# A helical minibinder against a Rikenella bAvd-like protein

A tyrosine stood out on the helical face of the target, a bAvd-like domain-containing protein from Rikenella, offering a binder both a ring to pack against and a hydroxyl for hydrogen bonding. Each effect on binding described here, like each structure, was computed by a model and not measured in a laboratory.

Target sequence: MAIYDNLEVFKASYDLLLYVFQFTPNVKRDYRYTLAEKIKDNIIELCLCIYRANGAKDRVPDIRQARERLVTIKLMCRMLTDLKQISVRQFAVVCTYTESISRQLQAWQRYSEKVKAEQQAAAVPHA

Starting binder, 64 residues: MTRKEKKKKYFKDNKKKLEKFFRKLAEIRGKEVSSIKELKEFVLKEYKEIGNPEGVEFIEALLS

In silico complex, binder last:
Amino acid sequence: MAIYDNLEVFKASYDLLLYVFQFTPNVKRDYRYTLAEKIKDNIIELCLCIYRANGAKDRVPDIRQARERLVTIKLMCRMLTDLKQISVRQFAVVCTYTESISRQLQAWQRYSEKVKAEQQAAAVPHA
Amino acid sequence: MTRKEKKKKYFKDNKKKLEKFFRKLAEIRGKEVSSIKELKEFVLKEYKEIGNPEGVEFIEALLS
């Protein structure tokens, strides 16, 4: 039972990781070892946050961090687009992934907050 | 170093970064992984349990 309840969001984030790792070698040297490396680190951290959340008792902190990483990834990919290092079409693919992941993370956070609230309410003993 | 050689090195460095990523996945689950074979088995088991055949193909190619 690794990524039990959130196979889709982990898979989508992993697929985005693969896409990013495929295009970053073609980025000019001036941005390859700086901006492109930061993008790769952030997408790795996104995937790690999601993976940790699946095994966590309280999933909310990891999901929140994942959402922050996703915003950063999109911003940095837009910067590469503005710098003409990836095409508008490549950025559109990134946005397709980030929008899907964002919706799934938001729903997962709301569900996780509801479960946490219900668990806290249920912990009060009844005679 | 030629452009081709620099690109090959960069791609090799990407593979090392991805291997480190998969080792961190194992660490999160508290799994002890020492060899590349053990790492492959861990990652493939994780993807098999979630039913992602594309993940299996990718892992085999990456860690071969």
């Amino acid at each position: 039972m690794a990524i039990y309840d959130n196979l889709e969001v982990f898979k989508a984030s992993y697929d985005l990781l693969l896409y990013v790792f495929q295009f970053t070698p073609n980025v000019k040297r001036d941005y390859r070892y700086t901006l492109a490396e930061k993008i790769k680190d952030n997408i790795i951290e996104l995937c790690l946050c999601i993976y940790r959340a699946n095994g966590a008792k309280d999933r909310v902190p990891d999901i929140r961090q994942a959402r922050e990483r996703l915003v950063t990834i999109k911003l940095m990919c837009r910067m590469l687009t503005d710098l003409k290092q990836i095409s508008v079409r490549q950025f559109a693919v990134v946005c397709t992934y980030t929008e899907s992941i964002s919706r799934q993370l938001q729903a997962w956070q709301r569900y996780s907050e509801k479960v946490k609230a219900e668990q806290q309410a249920a912990a009060v003993p009844h005679a | 170093m030629t452009r081709k050689e620099k690109k090959k090195k960069y791609f090799k460095d990407n593979k090392k970064k991805l291997e480190k990523f998969f080792r961190k996945l194992a660490e999160i689950r508290g799994k002890e992984v020492s060899s590349i074979k053990e790492l492959k088995e861990f990652v493939l088991k994780e993807y098999k349990e979630i039913g992602n055949p594309e993940g299996v193909e990718f892992i085999e190619a990456l860690l071969s």

That tyrosine, target Tyr51, met Leu25, Ile28 and Arg29 of the binder's helix 1 and Glu46 of its helix 2. Helix 1 also ran across target Leu48, Ile44 and Phe21, beside the charged Glu37, Lys40 and Asp41. Helices 2 and 3 covered target Leu7, Phe10, Tyr14 and Leu18. Each step was compared with the reference, meaning the best design up to that point.

## Helix 1 near target Pro25 and Lys40

Step 1 made K7Q, at a helix 1 lysine that only grazed target Pro25 and Asn26. In the model, the mutation rendered the binder far less sticky toward the target, and it was dropped. The variant could not be placed reliably. Losing a charge may have mattered, but such faint contacts did not explain so large an effect.

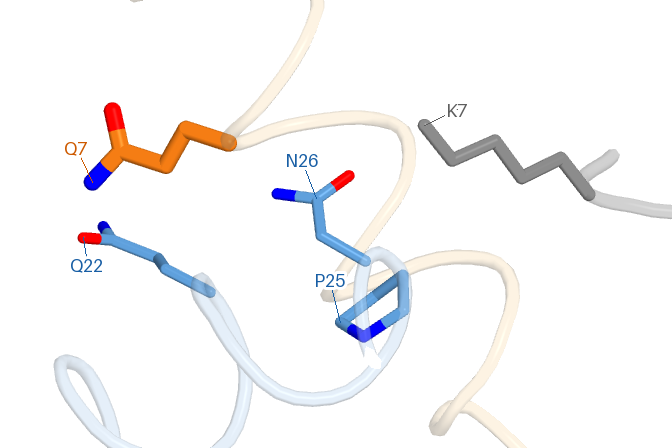
K7Q laid onto the reference pose, with the old side chain gray, the new one orange, and target Gln22, Pro25 and Asn26 blue. The close-ups each come from a single predicted structure, whose polar contacts are dashed; the text counts only contacts that most of the models share.

Step 2, Y10E, replaced a tyrosine that rested on target Pro25 and Arg32 and hydrogen-bonded to Glu37 and Lys40. Once it was in the sequence, predicted affinity was about the same, and the reference stood. The glutamate kept the packing and formed a salt bridge with target Arg32, while binder Arg29 gained a hydrogen bond to target Tyr51. The new polar contacts may have offset the lost ones.

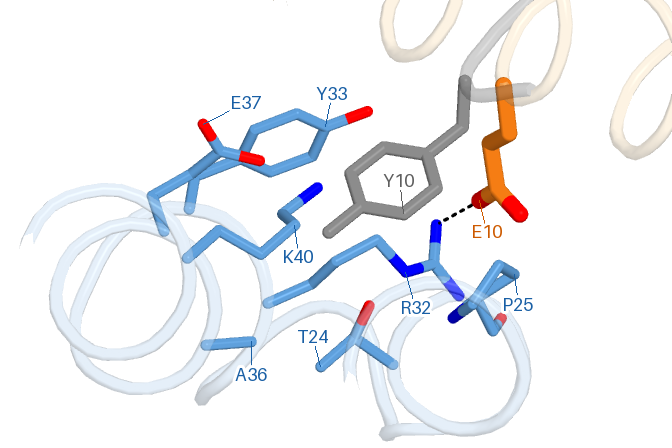
Y10E with target Pro25, Arg32, Glu37 and Lys40.

Step 3, K17L, changed a helix 1 lysine that lay against target Phe21 and Ile44 and formed salt bridges with Glu37 and Asp41. The mutation appeared favorable to predicted binding, and the variant became the reference. Leucine packed against target Phe21, Lys40 and Ile44, and the pose shifted. Binder Tyr10 reached target Phe21 and Gln22 and binder Phe11 reached target Leu18, although other binder phenylalanines lost contacts. Covering this nonpolar patch was probably worth more than the salt bridges.

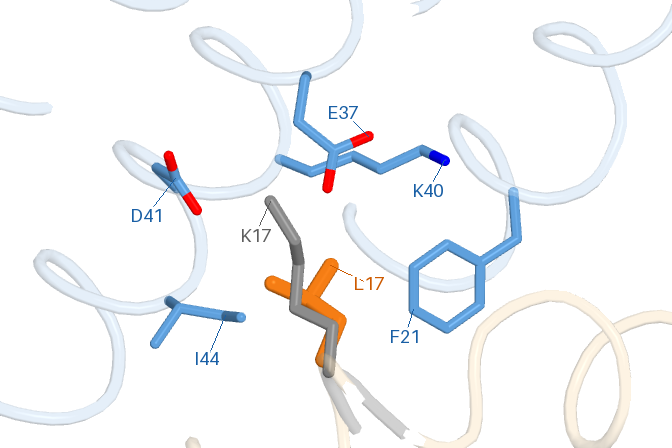
K17L with target Phe21, Glu37, Lys40, Asp41 and Ile44.

## The packing faces of helices 1 and 2

Step 4 combined L17A+I50Q. The leucine had covered target Phe21, Lys40 and Ile44, and the isoleucine, in helix 2, target Leu7 and Phe10. As modelled, the pair left the binder far less sticky and was discarded. Alanine reached only target Phe21, and glutamine merely brushed the target's N-terminus. The pose moved, and binder Asn14 traded its hydrogen bond with target Lys40 for one to the backbone of target Phe21. Both mutations removed nonpolar surface, so either could have been responsible.

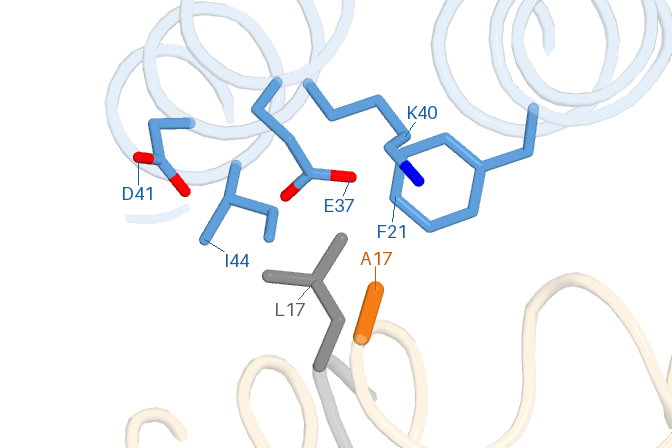
L17A with target Phe21, Lys40 and Ile44.

Step 5, I50E, altered only the isoleucine seated on target Leu7 and Phe10. With it in place, computed affinity was lower, and the reference was retained. In a shifted pose, the glutamate skimmed target Ile3, and binder Glu46 stopped packing against target Tyr51. A carboxylate is costly to remove from water, which probably kept it off the nonpolar patch.

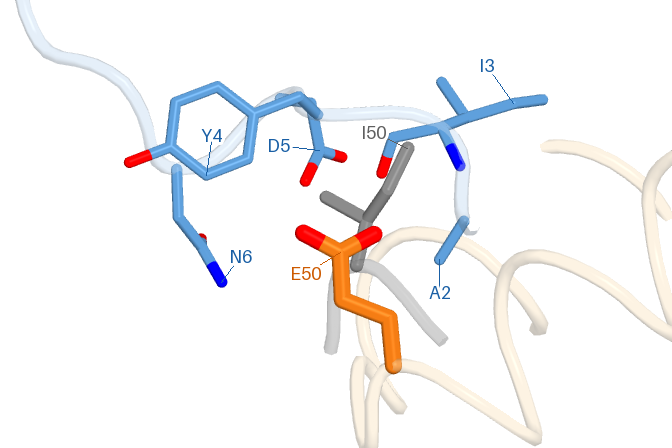
I50E near target Ile3, Tyr4 and Asp5, with the old binder laid onto the new pose.

Step 6, R29Y, exchanged a helix 1 arginine that both leaned on target Tyr51 and hydrogen-bonded to it. Placed in the reference, it seemed strongly unfavorable to modelled binding and was not kept. No dependable pose emerged. A rigid ring may have been unable to reproduce the arginine's combination of flexible reach and hydrogen bonding.

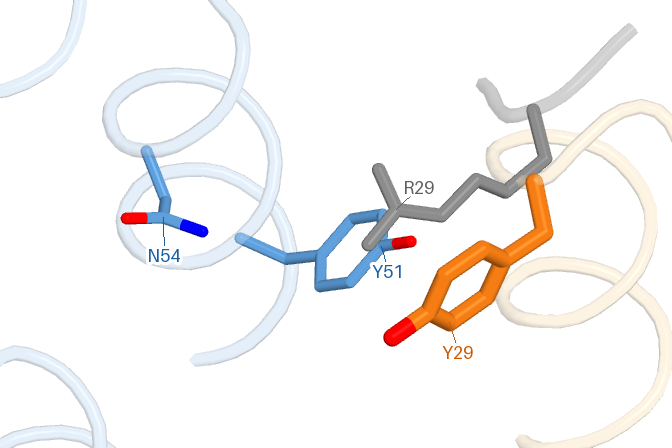
R29Y with target Tyr51 and Asn54.

Step 7, I50A, returned to the isoleucine over target Leu7 and Phe10. The model made this binder far less sticky, so isoleucine stayed. The variant had no well-defined position on the target. A methyl group was probably too small to cover the patch, which suggested that this position needed bulk as well as nonpolar character.

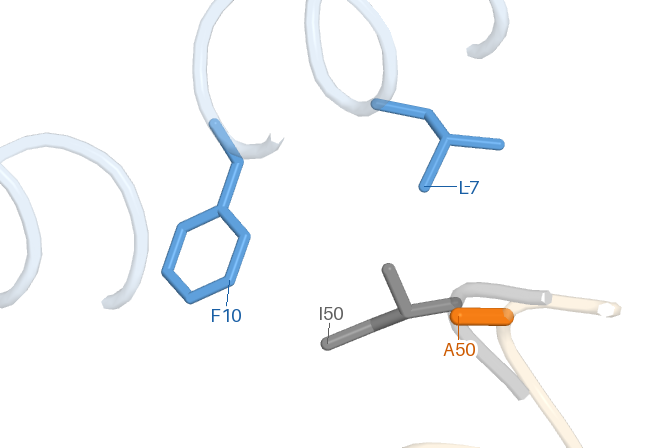
I50A laid onto the reference pose, with target Leu7 and Phe10.

Step 8, N14W, replaced a helix 1 asparagine that touched target Phe21 and hydrogen-bonded to Lys40. Once tryptophan was present, expected affinity was far lower, and the mutation was set aside. The binder adopted a different pose, with the new ring against target Asn6, Leu7, Phe10 and Asn54. The original site probably had too little room for an indole.

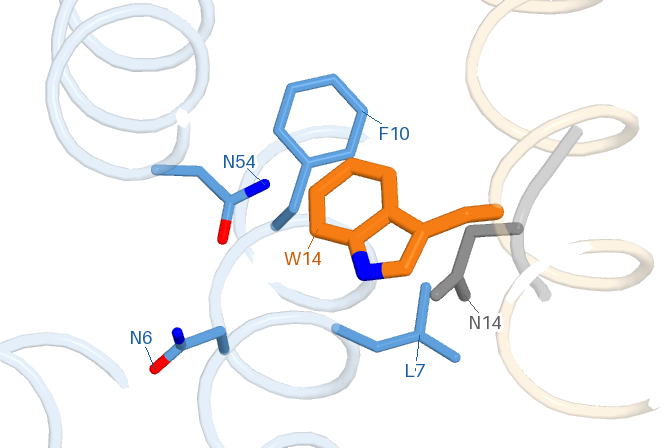
N14W with target Asn6, Leu7, Phe10 and Asn54, the old binder laid onto the new pose.

Step 9 paired L17Y+E46Q. The leucine had contacted target Phe21, Lys40 and Ile44, while the helix 2 glutamate had packed against and hydrogen-bonded to target Tyr51. Together they appeared highly unfavorable to predicted binding, and neither was kept. The new tyrosine retained leucine's partners and added a hydrogen bond to target Glu37, while glutamine kept only the hydrogen bond to target Tyr51. Binder Phe11 left target Leu18. These modest changes neither explained the size of the drop nor singled out one mutation.

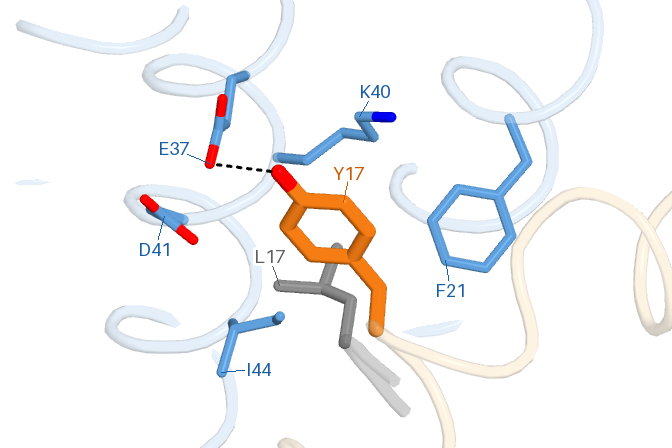
L17Y with target Phe21, Glu37, Lys40 and Ile44.

## The end of helix 2 and the adjoining loop

Step 10, N52V, changed a loop asparagine that scarcely reached target Tyr14. In the prediction, it rendered the binder stickier, and it joined K17L in the reference. Valine settled against target Tyr14, although binder Glu46 lost its packing on target Tyr51. A compact nonpolar side chain likely suited the aromatic ring better than an amide did.

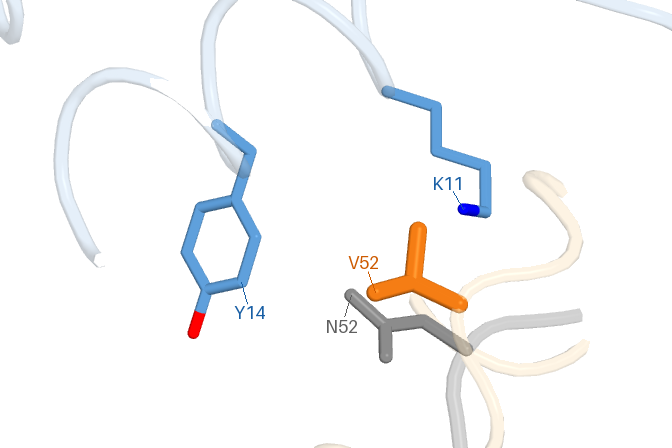
N52V with target Lys11 and Tyr14.

Step 11, E49R, reversed the charge of a helix 2 glutamate that had no lasting contact with the target. With arginine in the sequence, predicted affinity was higher, and the mutation was carried forward. The arginine formed a salt bridge with target Asp5. Its length and positive charge presumably let it engage an acid that glutamate would have repelled.

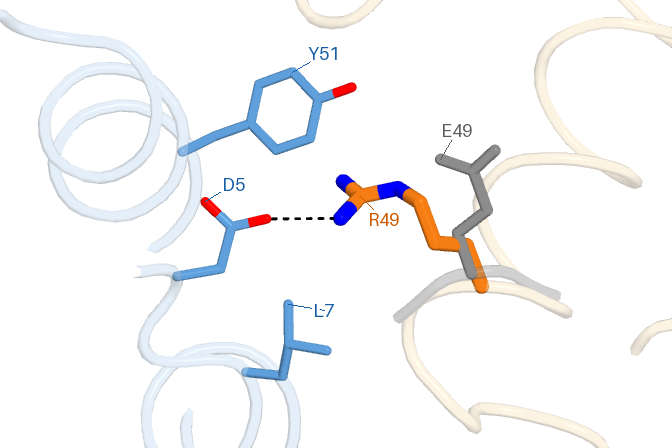
E49R with target Asp5, Leu7 and Tyr51.

## The length of helix 1 and the charged rim

Step 12 introduced N14M+L25F. The asparagine had met target Phe21 and Lys40, and the leucine had sat against target Leu48 and Tyr51. The pair seemed very unfavorable to computed binding and was dropped. The model found no convincing pose. A lost hydrogen bond at binder position 14 and crowding at position 25 were both plausible causes.

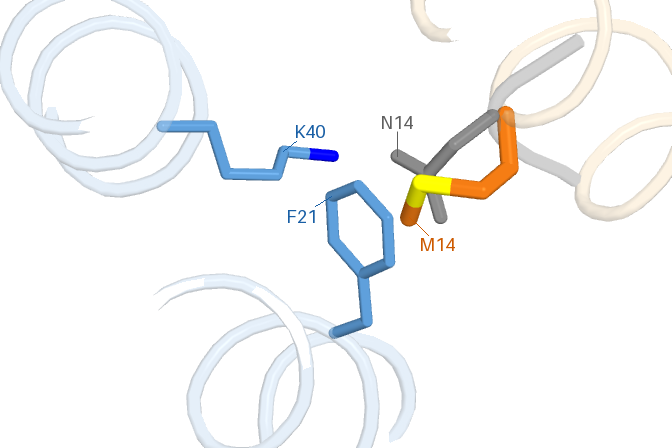
N14M laid onto the reference pose, with target Phe21 and Lys40.

Step 13, L25M, changed only that leucine beside target Leu48 and Tyr51. It made the modelled binder far less sticky, and the reference held. The placement was too uncertain to assign contacts. In this sequence, flexible methionine may have packed less well than branched leucine, but that hardly accounted for so large a response.

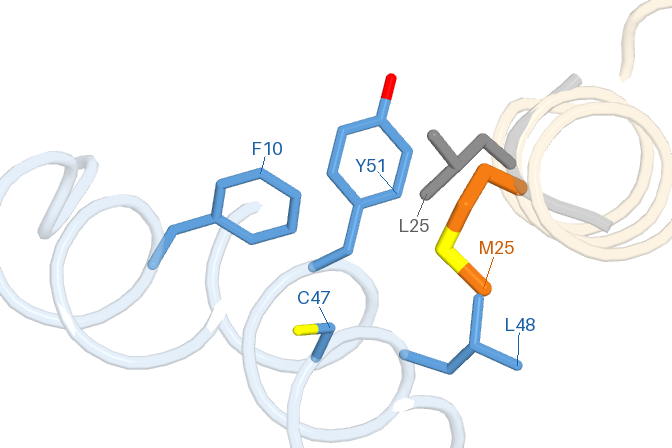
L25M laid onto the reference pose, with target Phe10, Cys47, Leu48 and Tyr51.

Step 14, F11Y, added a hydroxyl to the helix 1 ring resting on target Leu18. Once it was added, expected affinity was much lower, so phenylalanine remained. No trustworthy complex was obtained. The hydroxyl may have landed in nonpolar surroundings without a partner, either at the interface or within the binder.

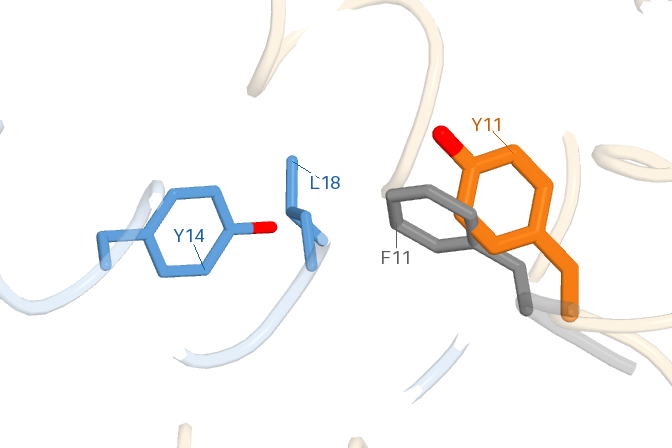
F11Y laid onto the reference pose, with target Tyr14 and Leu18.

Step 15, R49Y, replaced the helix 2 arginine paired with target Asp5. It appeared unfavorable to predicted binding, and arginine was retained. The tyrosine only grazed target Leu7, and binder Tyr47 lost its packing and hydrogen bond with target Tyr14. As with the earlier glutamate, no salt bridge formed, which supported the idea that positive charge mattered here.

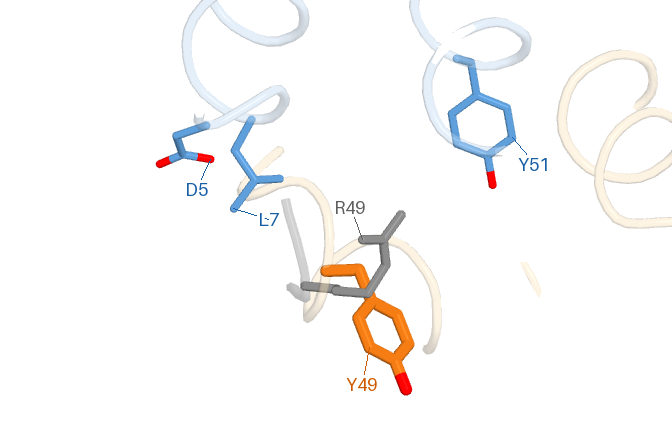
R49Y with target Asp5, Leu7 and Tyr51.

Step 16, Y10L, altered a tyrosine that by then lay against target Phe21 and Gln22. By the model's estimate, it left the binder about as sticky as before, and the reference was unchanged. Leucine kept the same partners. Together with Y10E, this suggested that the position had no particular need for a ring.

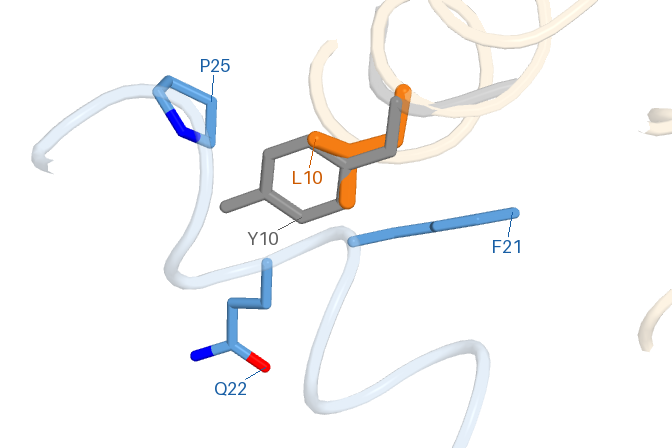
Y10L with target Phe21, Gln22 and Pro25.

Step 17 combined K7Y+L25M. The lysine had no persistent target contact, and the leucine lay on target Leu48 and Tyr51. With both mutations in the sequence, computed affinity was higher, and the pair entered the reference. The new tyrosine made no steady contact either, and methionine packed only against target Tyr51. Binder Leu17 exchanged target Phe21 for Glu37 and Asp41, and binder Lys20 gained a salt bridge to target Asp41. Binder Phe11 and Ile28 lost contact with target Leu18 and Leu48, respectively. Since L25M alone had fared badly in the same reference, K7Y evidently changed the result, perhaps through the seating of helix 1. The contacts did not show how, and K7Y was never tried alone.

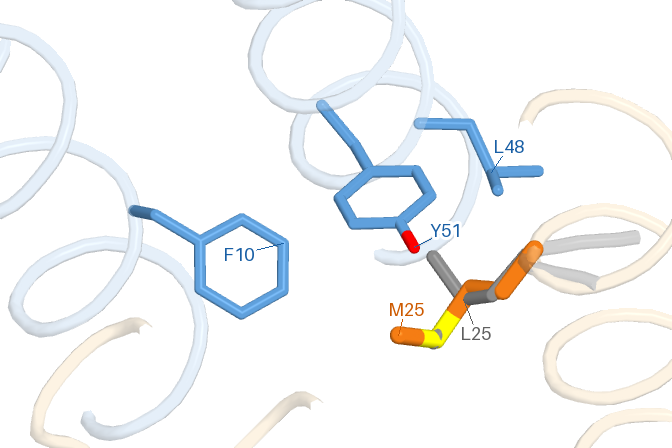
L25M with target Phe10, Leu48 and Tyr51.

Step 18, K24T, replaced a helix 1 lysine that formed a salt bridge with target Glu45 and lay across Leu48. It seemed strongly unfavorable to modelled binding and was not adopted. The variant could not be positioned with confidence. Short, uncharged threonine probably supplied neither contact, and its branching may also have weakened the helix.

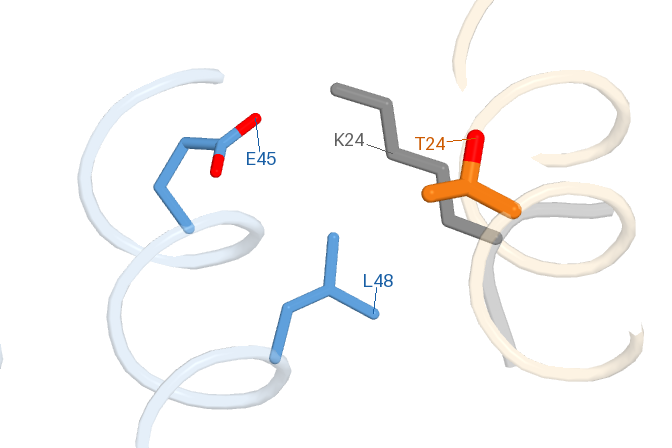
K24T laid onto the reference pose, with target Glu45 and Leu48.

## The interface as a whole

The best design of the series came from step 17 and carried K7Y+K17L+L25M+E49R+N52V. It ranked far above the start in predicted binding, and its interface was modelled with confidence.

Final binder: MTRKEKYKKYFKDNKKLLEKFFRKMAEIRGKEVSSIKELKEFVLKEYKRIGVPEGVEFIEALLS

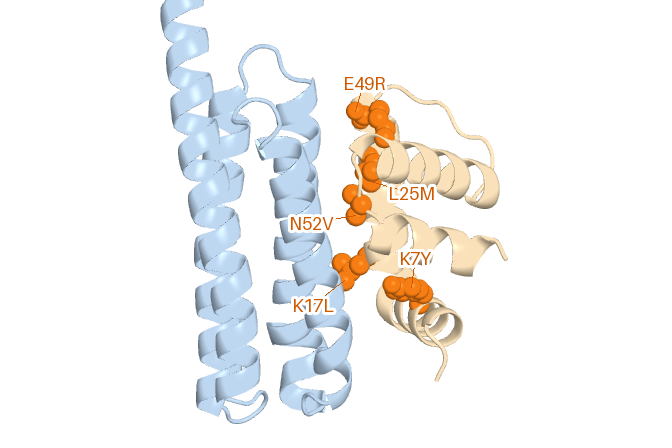
The whole final complex, with the target pale blue, the binder pale orange, and side chains that differ from the start as orange spheres.

The predictions favored aliphatic side chains on the target's nonpolar patches: binder Leu17 by target Ile44, binder Ile50 on target Leu7 and Phe10, and binder Val52 on target Tyr14. Binder Phe21 and Tyr47 added aromatic packing around target Tyr14, though neither was varied. Target Tyr51 was enclosed by binder Met25, Ile28, Arg29, Glu46 and Ile50, with the methionine favored only alongside binder Tyr7.

Among polar contacts, the predictions favored a small hydrogen-bonding residue, binder Asn14, facing target Lys40. They also favored long, positive side chains opposite the target's acids, with binder Arg49 at target Asp5 and binder Lys24 at target Glu45, although the Arg49 bridge was not among the final model's steady contacts. Binder position 10 tolerated both substitutions tried. The predictions argued against a small or polar residue at binder position 50, against the rings tried at 14, 29 and 49, and against threonine at 24, tyrosine at 11 and glutamine at 7.